Designing a minibinder for thioredoxin from Mycoplasmatota

Target thioredoxin: MPIFDIHSTEDINNKILTSPNVVIVFHQPNCGACILYENTIDEVNKKFDNQNLVIIRMNVRENPNFARENLVQGTPTSLFYKNGKQVRRFEGYVTTEVLEGHLKNSKLIS

Starting binder, 79 residues: DEAEELLERLNRLLRRIASEHPLSAESARYFELYYPFPEEESPREMFLRNYAFTKRYAERVGSERALRELDEIMERFLQ

Predicted structure:
Amino acid sequence: MPIFDIHSTEDINNKILTSPNVVIVFHQPNCGACILYENTIDEVNKKFDNQNLVIIRMNVRENPNFARENLVQGTPTSLFYKNGKQVRRFEGYVTTEVLEGHLKNSKLIS
Amino acid sequence: DEAEELLERLNRLLRRIASEHPLSAESARYFELYYPFPEEESPREMFLRNYAFTKRYAERVGSERALRELDEIMERFLQ
Repeated sequence: MPIFDIHSTEDINNKILTSPNVVIVFHQPNCGACILYENTIDEVNKKFDNQNLVIIRMNVRENPNFARENLVQGTPTSLFYKNGKQVRRFEGYVTTEVLEGHLKNSKLIS
Repeated sequence: DEAEELLERLNRLLRRIASEHPLSAESARYFELYYPFPEEESPREMFLRNYAFTKRYAERVGSERALRELDEIMERFLQ
């Protein structure tokens, strides 16, 4: 499944409501930590492609209101949704292994 | 403008060295890994922050090629 670059509030909400496992990664231009996190996100998406995991990259410059409504105060910020409900939130870059652990603990992957 | 162009060069450089030299979890501890939204940050301040981040990365992974490129970018910034 491809990683989605989606910034429309309506389109993001539709993904949250129609997909069992959704990760939203808030990012911005000129963010070194965001650049590093791209690798983590790519590795996880590739490794768990067969588990119905939807990853959305949300550039906060494209829709600042959506970031504000979700209380995002910096980047990168990751939100996990399972069956339309937010189940985890954390700030900052993490390695592939740490992200996998978060996903497993939140039951977004097995 | 010139600050925006130099920021793009920094971003391309960081993407390249991060791809060539991924950090271990232990090494990642030595970096600021979350960027709060600053209320006011000029293009000059943004360049200096990104330059410092990219230089620390290049030093941590031992990329002398990246360090030379960073010197060139900084020389242009100071003109």

Every structure and binding outcome described here is a computed prediction, not a measurement.

1. Binder loop residue Phe37 touches the target's Gln28, Val60 and Val72 through Thr75, with a backbone hydrogen bond to Gln73. What does swapping Phe37 to Ile do? Result: Predicted affinity is essentially unchanged, so the starting binder remains the working design. Isoleucine loses Gln28 but keeps the rest, suggesting that this site can accept a branched hydrophobic side chain in place of a ring.

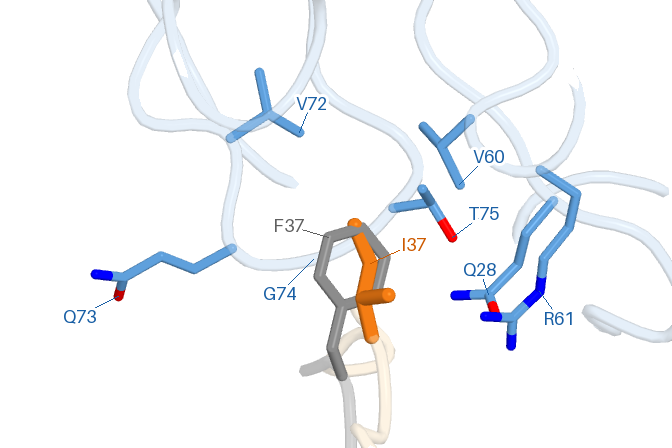
Phe37 to Ile near target Gln28, Val60 and Val72 through Thr75, with the old side chain gray, the new one orange and target residues blue. Each close-up shows one of several predicted models, with close polar atoms joined by dashes; the text follows the consensus of the predictions, so the two can differ.

2. Tyr57, in the binder's third helix, rests against target Leu36. How does Tyr57 to His fare? Result: It ranks worse, and tyrosine stays. Histidine still reaches Leu36, while contacts elsewhere rearrange, with binder Leu23 replacing Leu33 against target Tyr93. The smaller, more polar ring is probably a poorer partner for leucine.

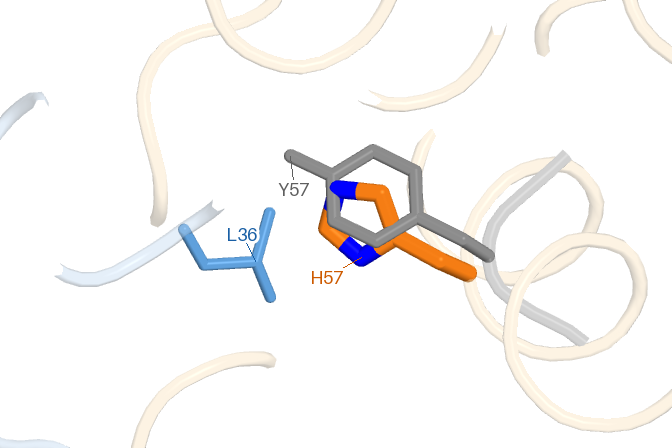
Tyr57 to His beside target Leu36.

3. Ala18, in the binder's first helix, only grazes target Leu36 and Asn39. What follows from Ala18 to Phe? Result: The predicted effect is neutral, and the swap is not kept. Phenylalanine settles against both residues, so there seems to be room here, but extra hydrophobic contact earns nothing.

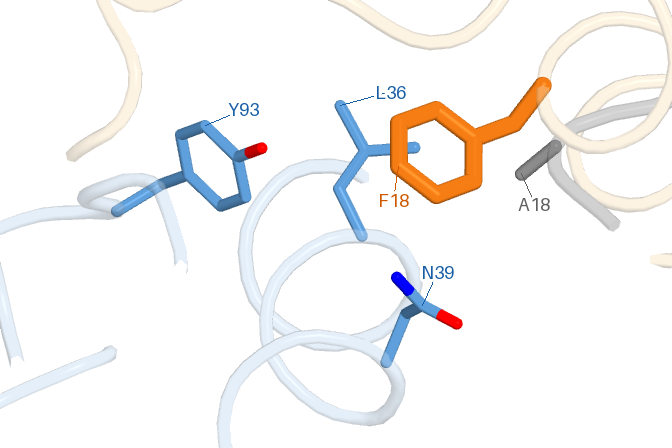
Ala18 to Phe near target Leu36, Asn39 and Tyr93.

4. Ala25, in the binder's second helix, lightly brushes target Thr95. Does Ala25 to Gly matter? Result: The variant ranks about the same and is set aside. Glycine makes only faint contact with target Thr95 and Glu97. Elsewhere, binder Phe31 gains target Leu36, and Phe37 trades target Gln28 for Ala67. Alanine's methyl group apparently contributes little.

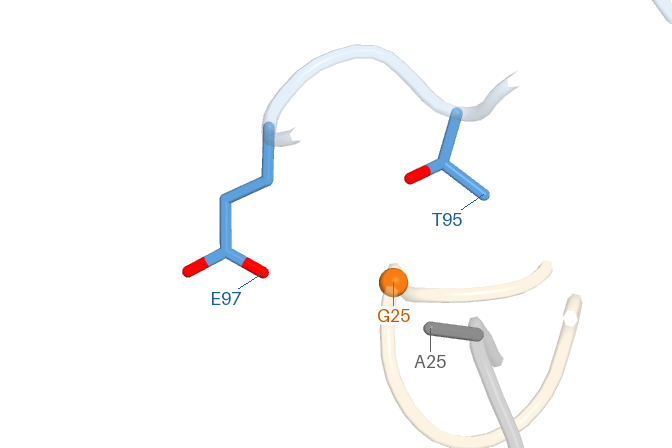
Ala25 to Gly near target Thr95 and Glu97.

5. At that same position by target Thr95, what about Ala25 to Met? Result: Predicted affinity again holds steady, leaving the working design as it is. Methionine lies against target Thr95 and Val98, and binder Ala28 gains target Tyr93, but binder Leu7 and Phe37 lose target Asn30 and Gln28, respectively. Side-chain size seems to matter little here.

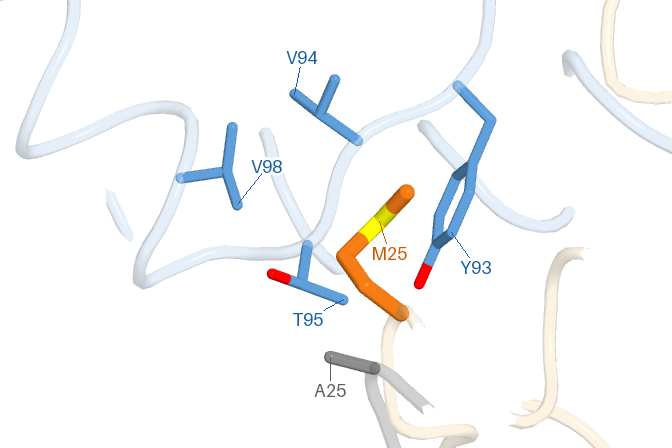
Ala25 to Met near target Tyr93, Thr95 and Val98.

6. Glu2 and Arg12, in the binder's first helix, have no stable contact with the target. What happens with Glu2 to Arg and Arg12 to Glu together? Result: The pair is expected neither to help nor to hurt, and is dropped. Neither new residue engages the target and net charge is preserved, which probably explains the indifference.

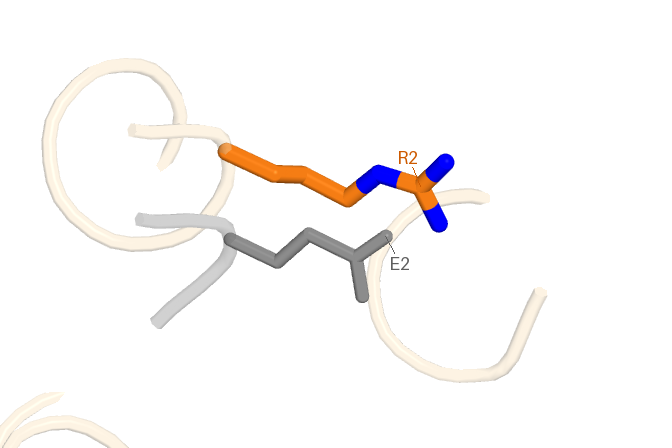
Glu2 to Arg, with no target residue close enough to be drawn.

7. Leu14, in the binder's first helix, nestles against Gly32, Ile35 and Leu36 on a target helix, while binder loop residue Leu23 skims Leu36. How do Leu14 to Val and Leu23 to Phe fare together? Result: Predicted affinity is lower, and neither is kept. Valine reaches only Ile35, and phenylalanine brushes target Leu36 and Tyr93. The binder shifts, pulling Tyr34 off target Thr75 and Phe37 off target Gln28 and Val72. Valine may be too short, but either swap could be responsible.

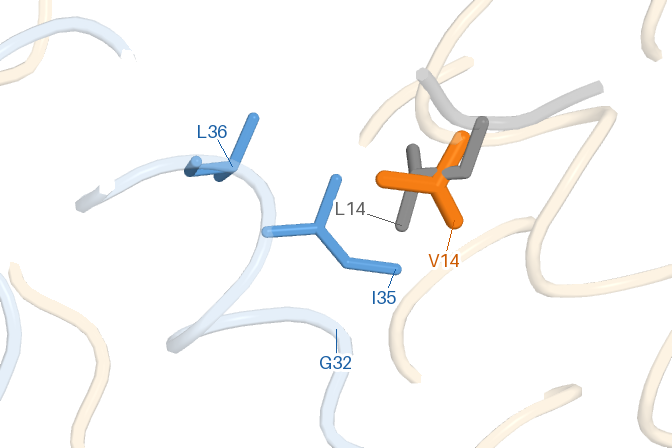
Leu14 to Val beside target Gly32, Ile35 and Leu36.

8. Starting again from the leucine against target Gly32, Ile35 and Leu36, what does Leu14 to Tyr do alone? Result: The variant ranks far worse and is discarded. The prediction yields no reliable placement of the binder, so new contacts cannot be read. A bulky, rigid ring with a polar tip plausibly does not fit this close hydrophobic patch.

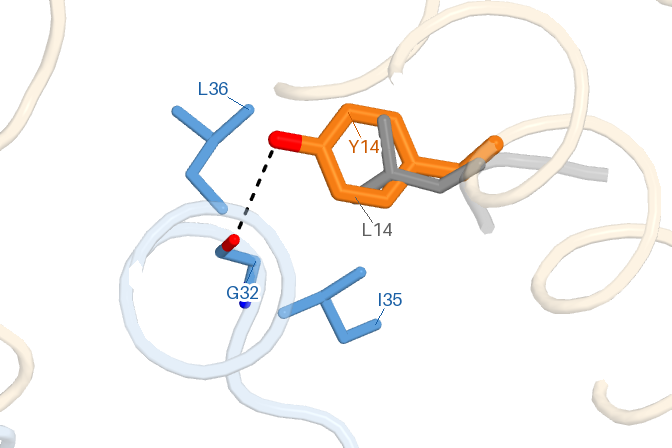
Leu14 to Tyr with target Gly32, Ile35 and Leu36.

9. Binder Ala18 sits at the edge of target Leu36 and Asn39, and Ala25 at the edge of target Thr95. What comes of combining Ala18 to Ser with Ala25 to Glu? Result: The pair is predicted to boost binding, and both enter the working design. Ser18 hydrogen-bonds to Asn39 through side chain and backbone, while Glu25 leans on Thr95. A hydroxyl suits asparagine's amide and may explain the gain, though neither swap is tested alone.

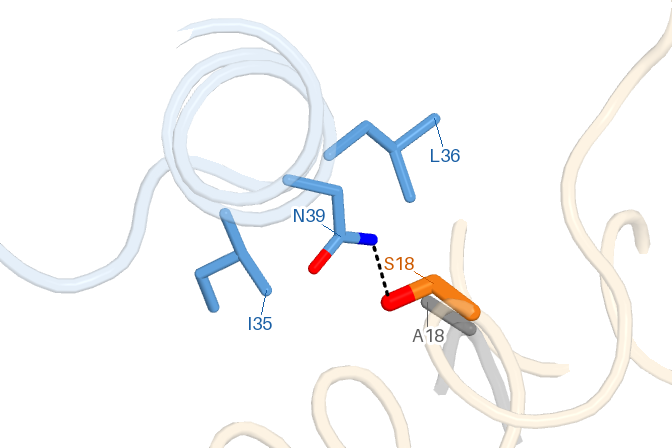
Ala18 to Ser near target Ile35, Leu36 and Asn39.

10. Binder loop residue Tyr34 touches target Gly74, Thr75, Glu91 and Gly92, hydrogen-bonding to Glu91 and the Gly74 backbone. What is the effect of Tyr34 to Pro? Result: Predicted affinity is higher, and proline joins the working design. It keeps contact with Gly74, Thr75 and Gly92 but gives up tyrosine's hydrogen bonds. Binder Leu33 also loses target Tyr93, and Ser18 loses its backbone bond to target Asn39. In exchange, binder Phe31 meets target Leu36 and Tyr93, and binder Tyr35 hydrogen-bonds to the target's Gly32 backbone. Proline restricts backbone motion, so it may hold the loop in a shape that seats its neighbors better.

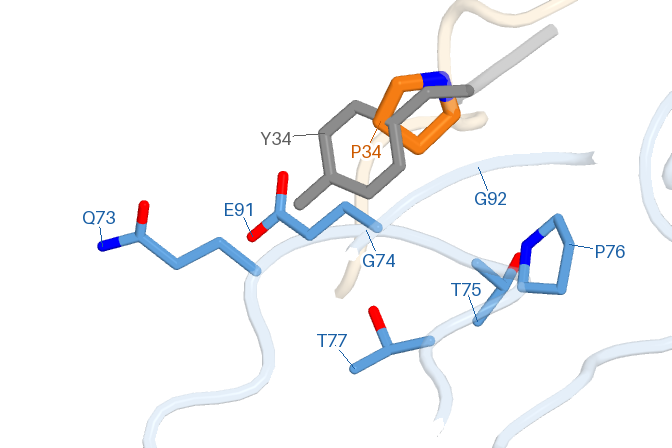
Tyr34 to Pro near target Gly74, Thr75, Glu91 and Gly92.

11. Binder Leu14 still covers target Gly32, Ile35 and Leu36. How does Leu14 to Met compare? Result: The two rank about equally, so leucine stays. Methionine holds Ile35 and Leu36 but not Gly32. Binder Pro38 gains a backbone hydrogen bond to target Arg61, while Phe37 loses target Val72. A flexible hydrophobic chain of similar size can apparently adapt where tyrosine cannot.

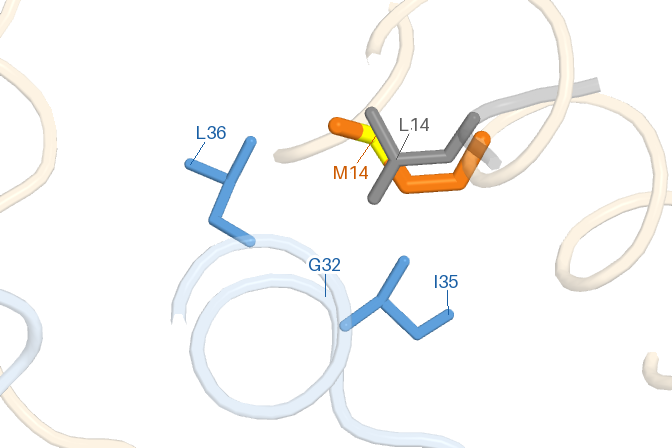
Leu14 to Met beside target Gly32, Ile35 and Leu36.

12. In the working design, binder loop residue Leu23 makes only glancing contact with target Tyr93. What does Leu23 to Phe do by itself? Result: The predicted effect is strongly negative, and the swap is rejected. Phenylalanine likewise only skims Tyr93, but binder Phe31 loses that residue and Pro34 loses target Gly92. The ring may disturb neighboring packing, and it could also have contributed to the decline in variant 7.

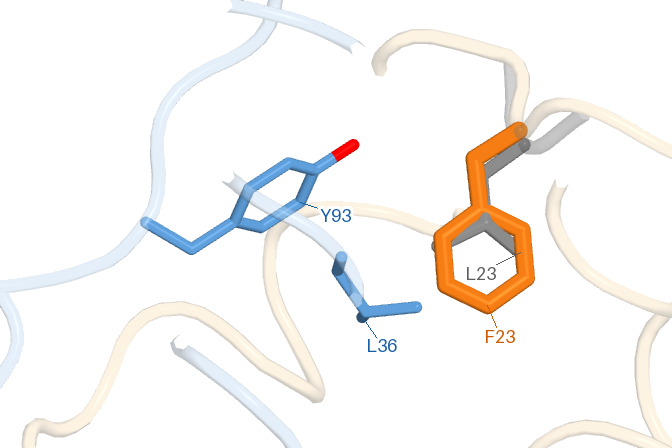
Leu23 to Phe near target Leu36 and Tyr93.

13. Arg15, in the binder's first helix, lies along target Ile35 and forms a salt bridge with target Glu38. What about Arg15 to Leu? Result: This swap is expected to hurt, so arginine stays. Leucine keeps the Ile35 contact but cannot pair with Glu38, and binder Phe31 slips off target Tyr93. Arginine probably suits this spot because it offers both a hydrocarbon stem and a positive tip.

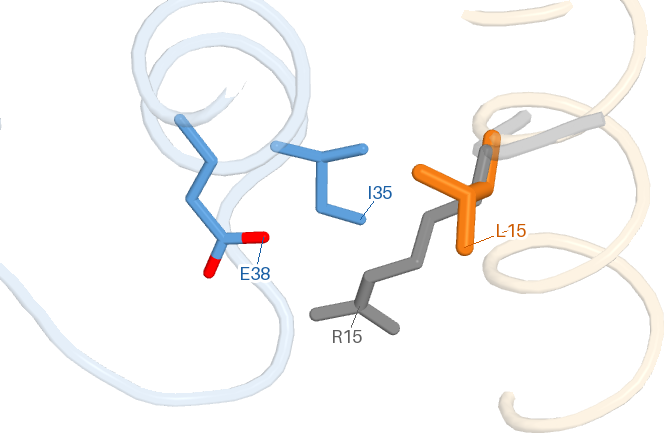
Arg15 to Leu beside target Ile35 and Glu38.

14. Phe31, in the binder's second helix, contacts both Leu36 and Tyr93 of the target. How does Phe31 to Leu turn out? Result: Predicted affinity is much lower, and the working design is unchanged. Leucine only brushes Leu36. Binder Pro34 loses target Gly92, and Tyr35 loses its contact and hydrogen bond with target Gly32, although Glu25 gains target Val98. Leucine seems unable to fill the ring's place, with consequences for the adjoining loop.

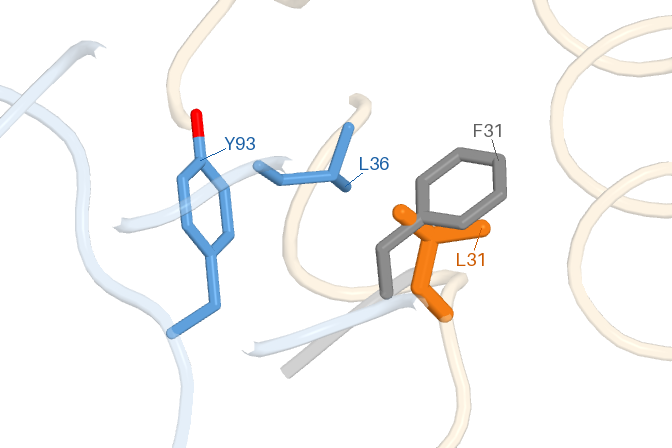
Phe31 to Leu near target Leu36 and Tyr93.

15. Ala28, in the binder's second helix, sits against target Tyr93, and binder Tyr57 against target Leu36. What follows from Ala28 to Ile with Tyr57 to Leu? Result: The combination is predicted to diminish binding sharply and is not adopted. Leu57 still touches Leu36, but Ile28 hardly meets Tyr93, and binder Phe31 loses both target residues. Binder Glu25 moves away from the like charge of target Glu97, and Arg49 gains a hydrogen bond to the target's Asn30 backbone, without making up the loss. Crowding at 28 or the missing ring at 57 could be the cause; the pair cannot separate them.

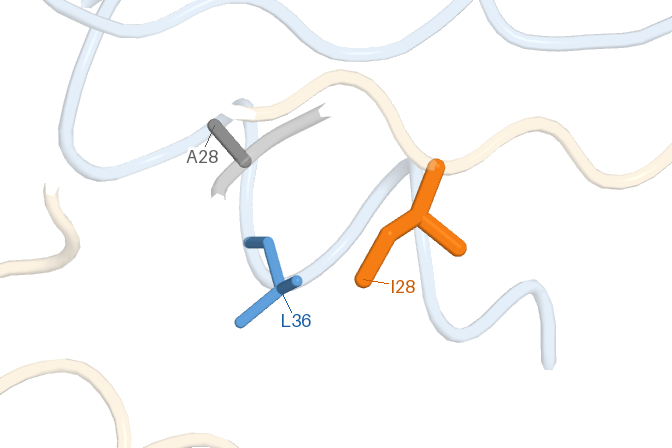
Ala28 to Ile near target Leu36, with the old binder laid onto the new pose.

16. Returning to the binder ring that spans target Leu36 and Tyr93, what does Phe31 to Trp do? Result: It ranks far worse, and phenylalanine stays. Tryptophan makes only marginal contact with either residue. Binder Pro34 loses target Gly92, Tyr35 its hydrogen bond to target Gly32, and Phe37 its contact with target Val72. Since smaller and larger replacements both fare poorly, the site likely demands a close match in shape.

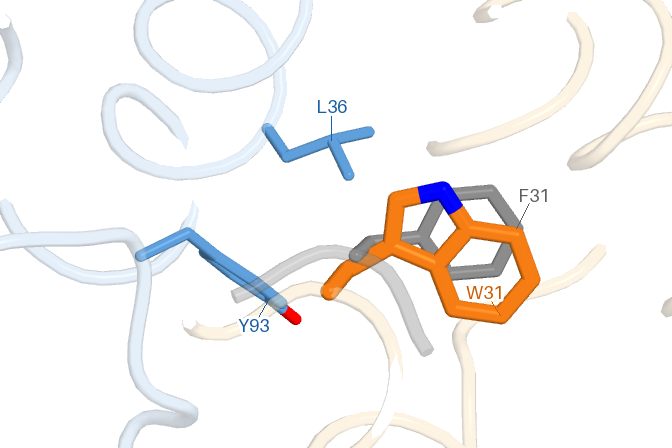
Phe31 to Trp near target Leu36 and Tyr93.

17. Ser19, in the binder's first helix, is in slight contact with target Asn39. What is the effect of Ser19 to Arg? Result: The predicted effect is positive, and arginine enters the working design. It only brushes target Glu38 and Asn39, so direct contacts do not explain the gain. Longer-range attraction to Glu38, or arginine's greater preference for helices, may contribute.

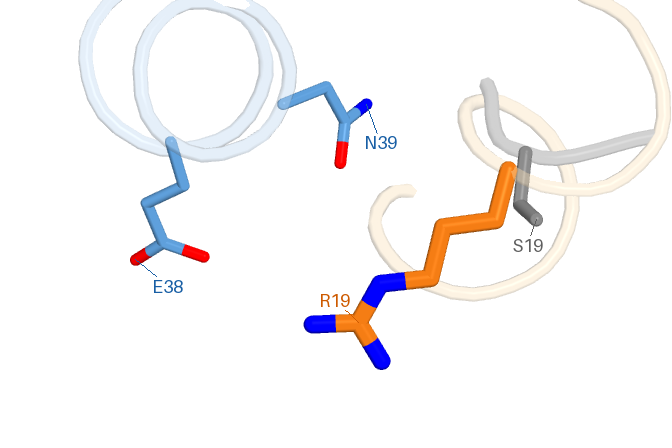
Ser19 to Arg near target Glu38 and Asn39.

The best design overall carries Ala18 to Ser, Ser19 to Arg, Ala25 to Glu and Tyr34 to Pro. It ranks far better than the starting binder, and its interface is predicted with confidence.

Final binder: DEAEELLERLNRLLRRISREHPLSEESARYFELPYPFPEEESPREMFLRNYAFTKRYAERVGSERALRELDEIMERFLQ

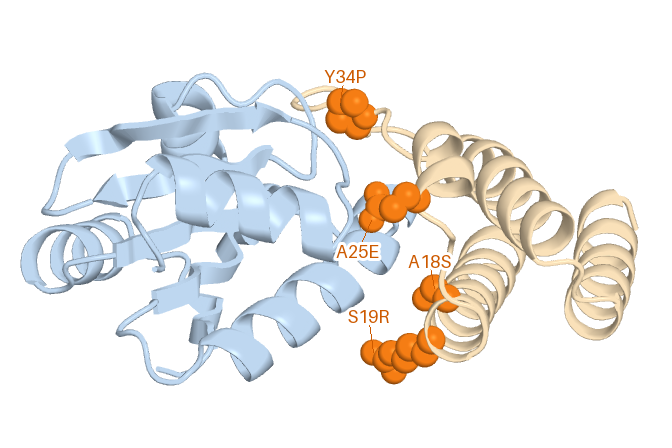
The whole final complex, with the target pale blue, the binder pale orange and side chains that differ from the start shown as orange spheres.

For this target, the predictions favor well-fitted hydrophobic side chains around its Gly32, Ile35, Leu36 and Tyr93. On the binder, that means leucine or methionine at 14, phenylalanine at 31, and tyrosine rather than histidine at 57. Untested Phe53 also covers this patch, while Leu7, Asn11, Met46 and Asn50 surround target Asn30.

Along the polar edge, they favor binder Arg15 paired with target Glu38, and arginine at 19. Binder Ser18 offers a hydroxyl to target Asn39, though it shares its credit with Glu25, which ends up near the like charge of target Glu97.

In the binder's loop, they favor proline at 34 and accept phenylalanine or isoleucine at 37, the latter tested only in the starting binder. Backbone hydrogen bonds join binder Tyr35 and Phe37 to target Thr75 and Gln73, and binder Glu40 forms a salt bridge with target Arg61.

The swaps to avoid, by these predictions, are tyrosine at 14, phenylalanine at 23, leucine at 15, leucine or tryptophan at 31, and Ile28 combined with Leu57. Added hydrophobic bulk at 18 or 25 brings more contact but no predicted gain.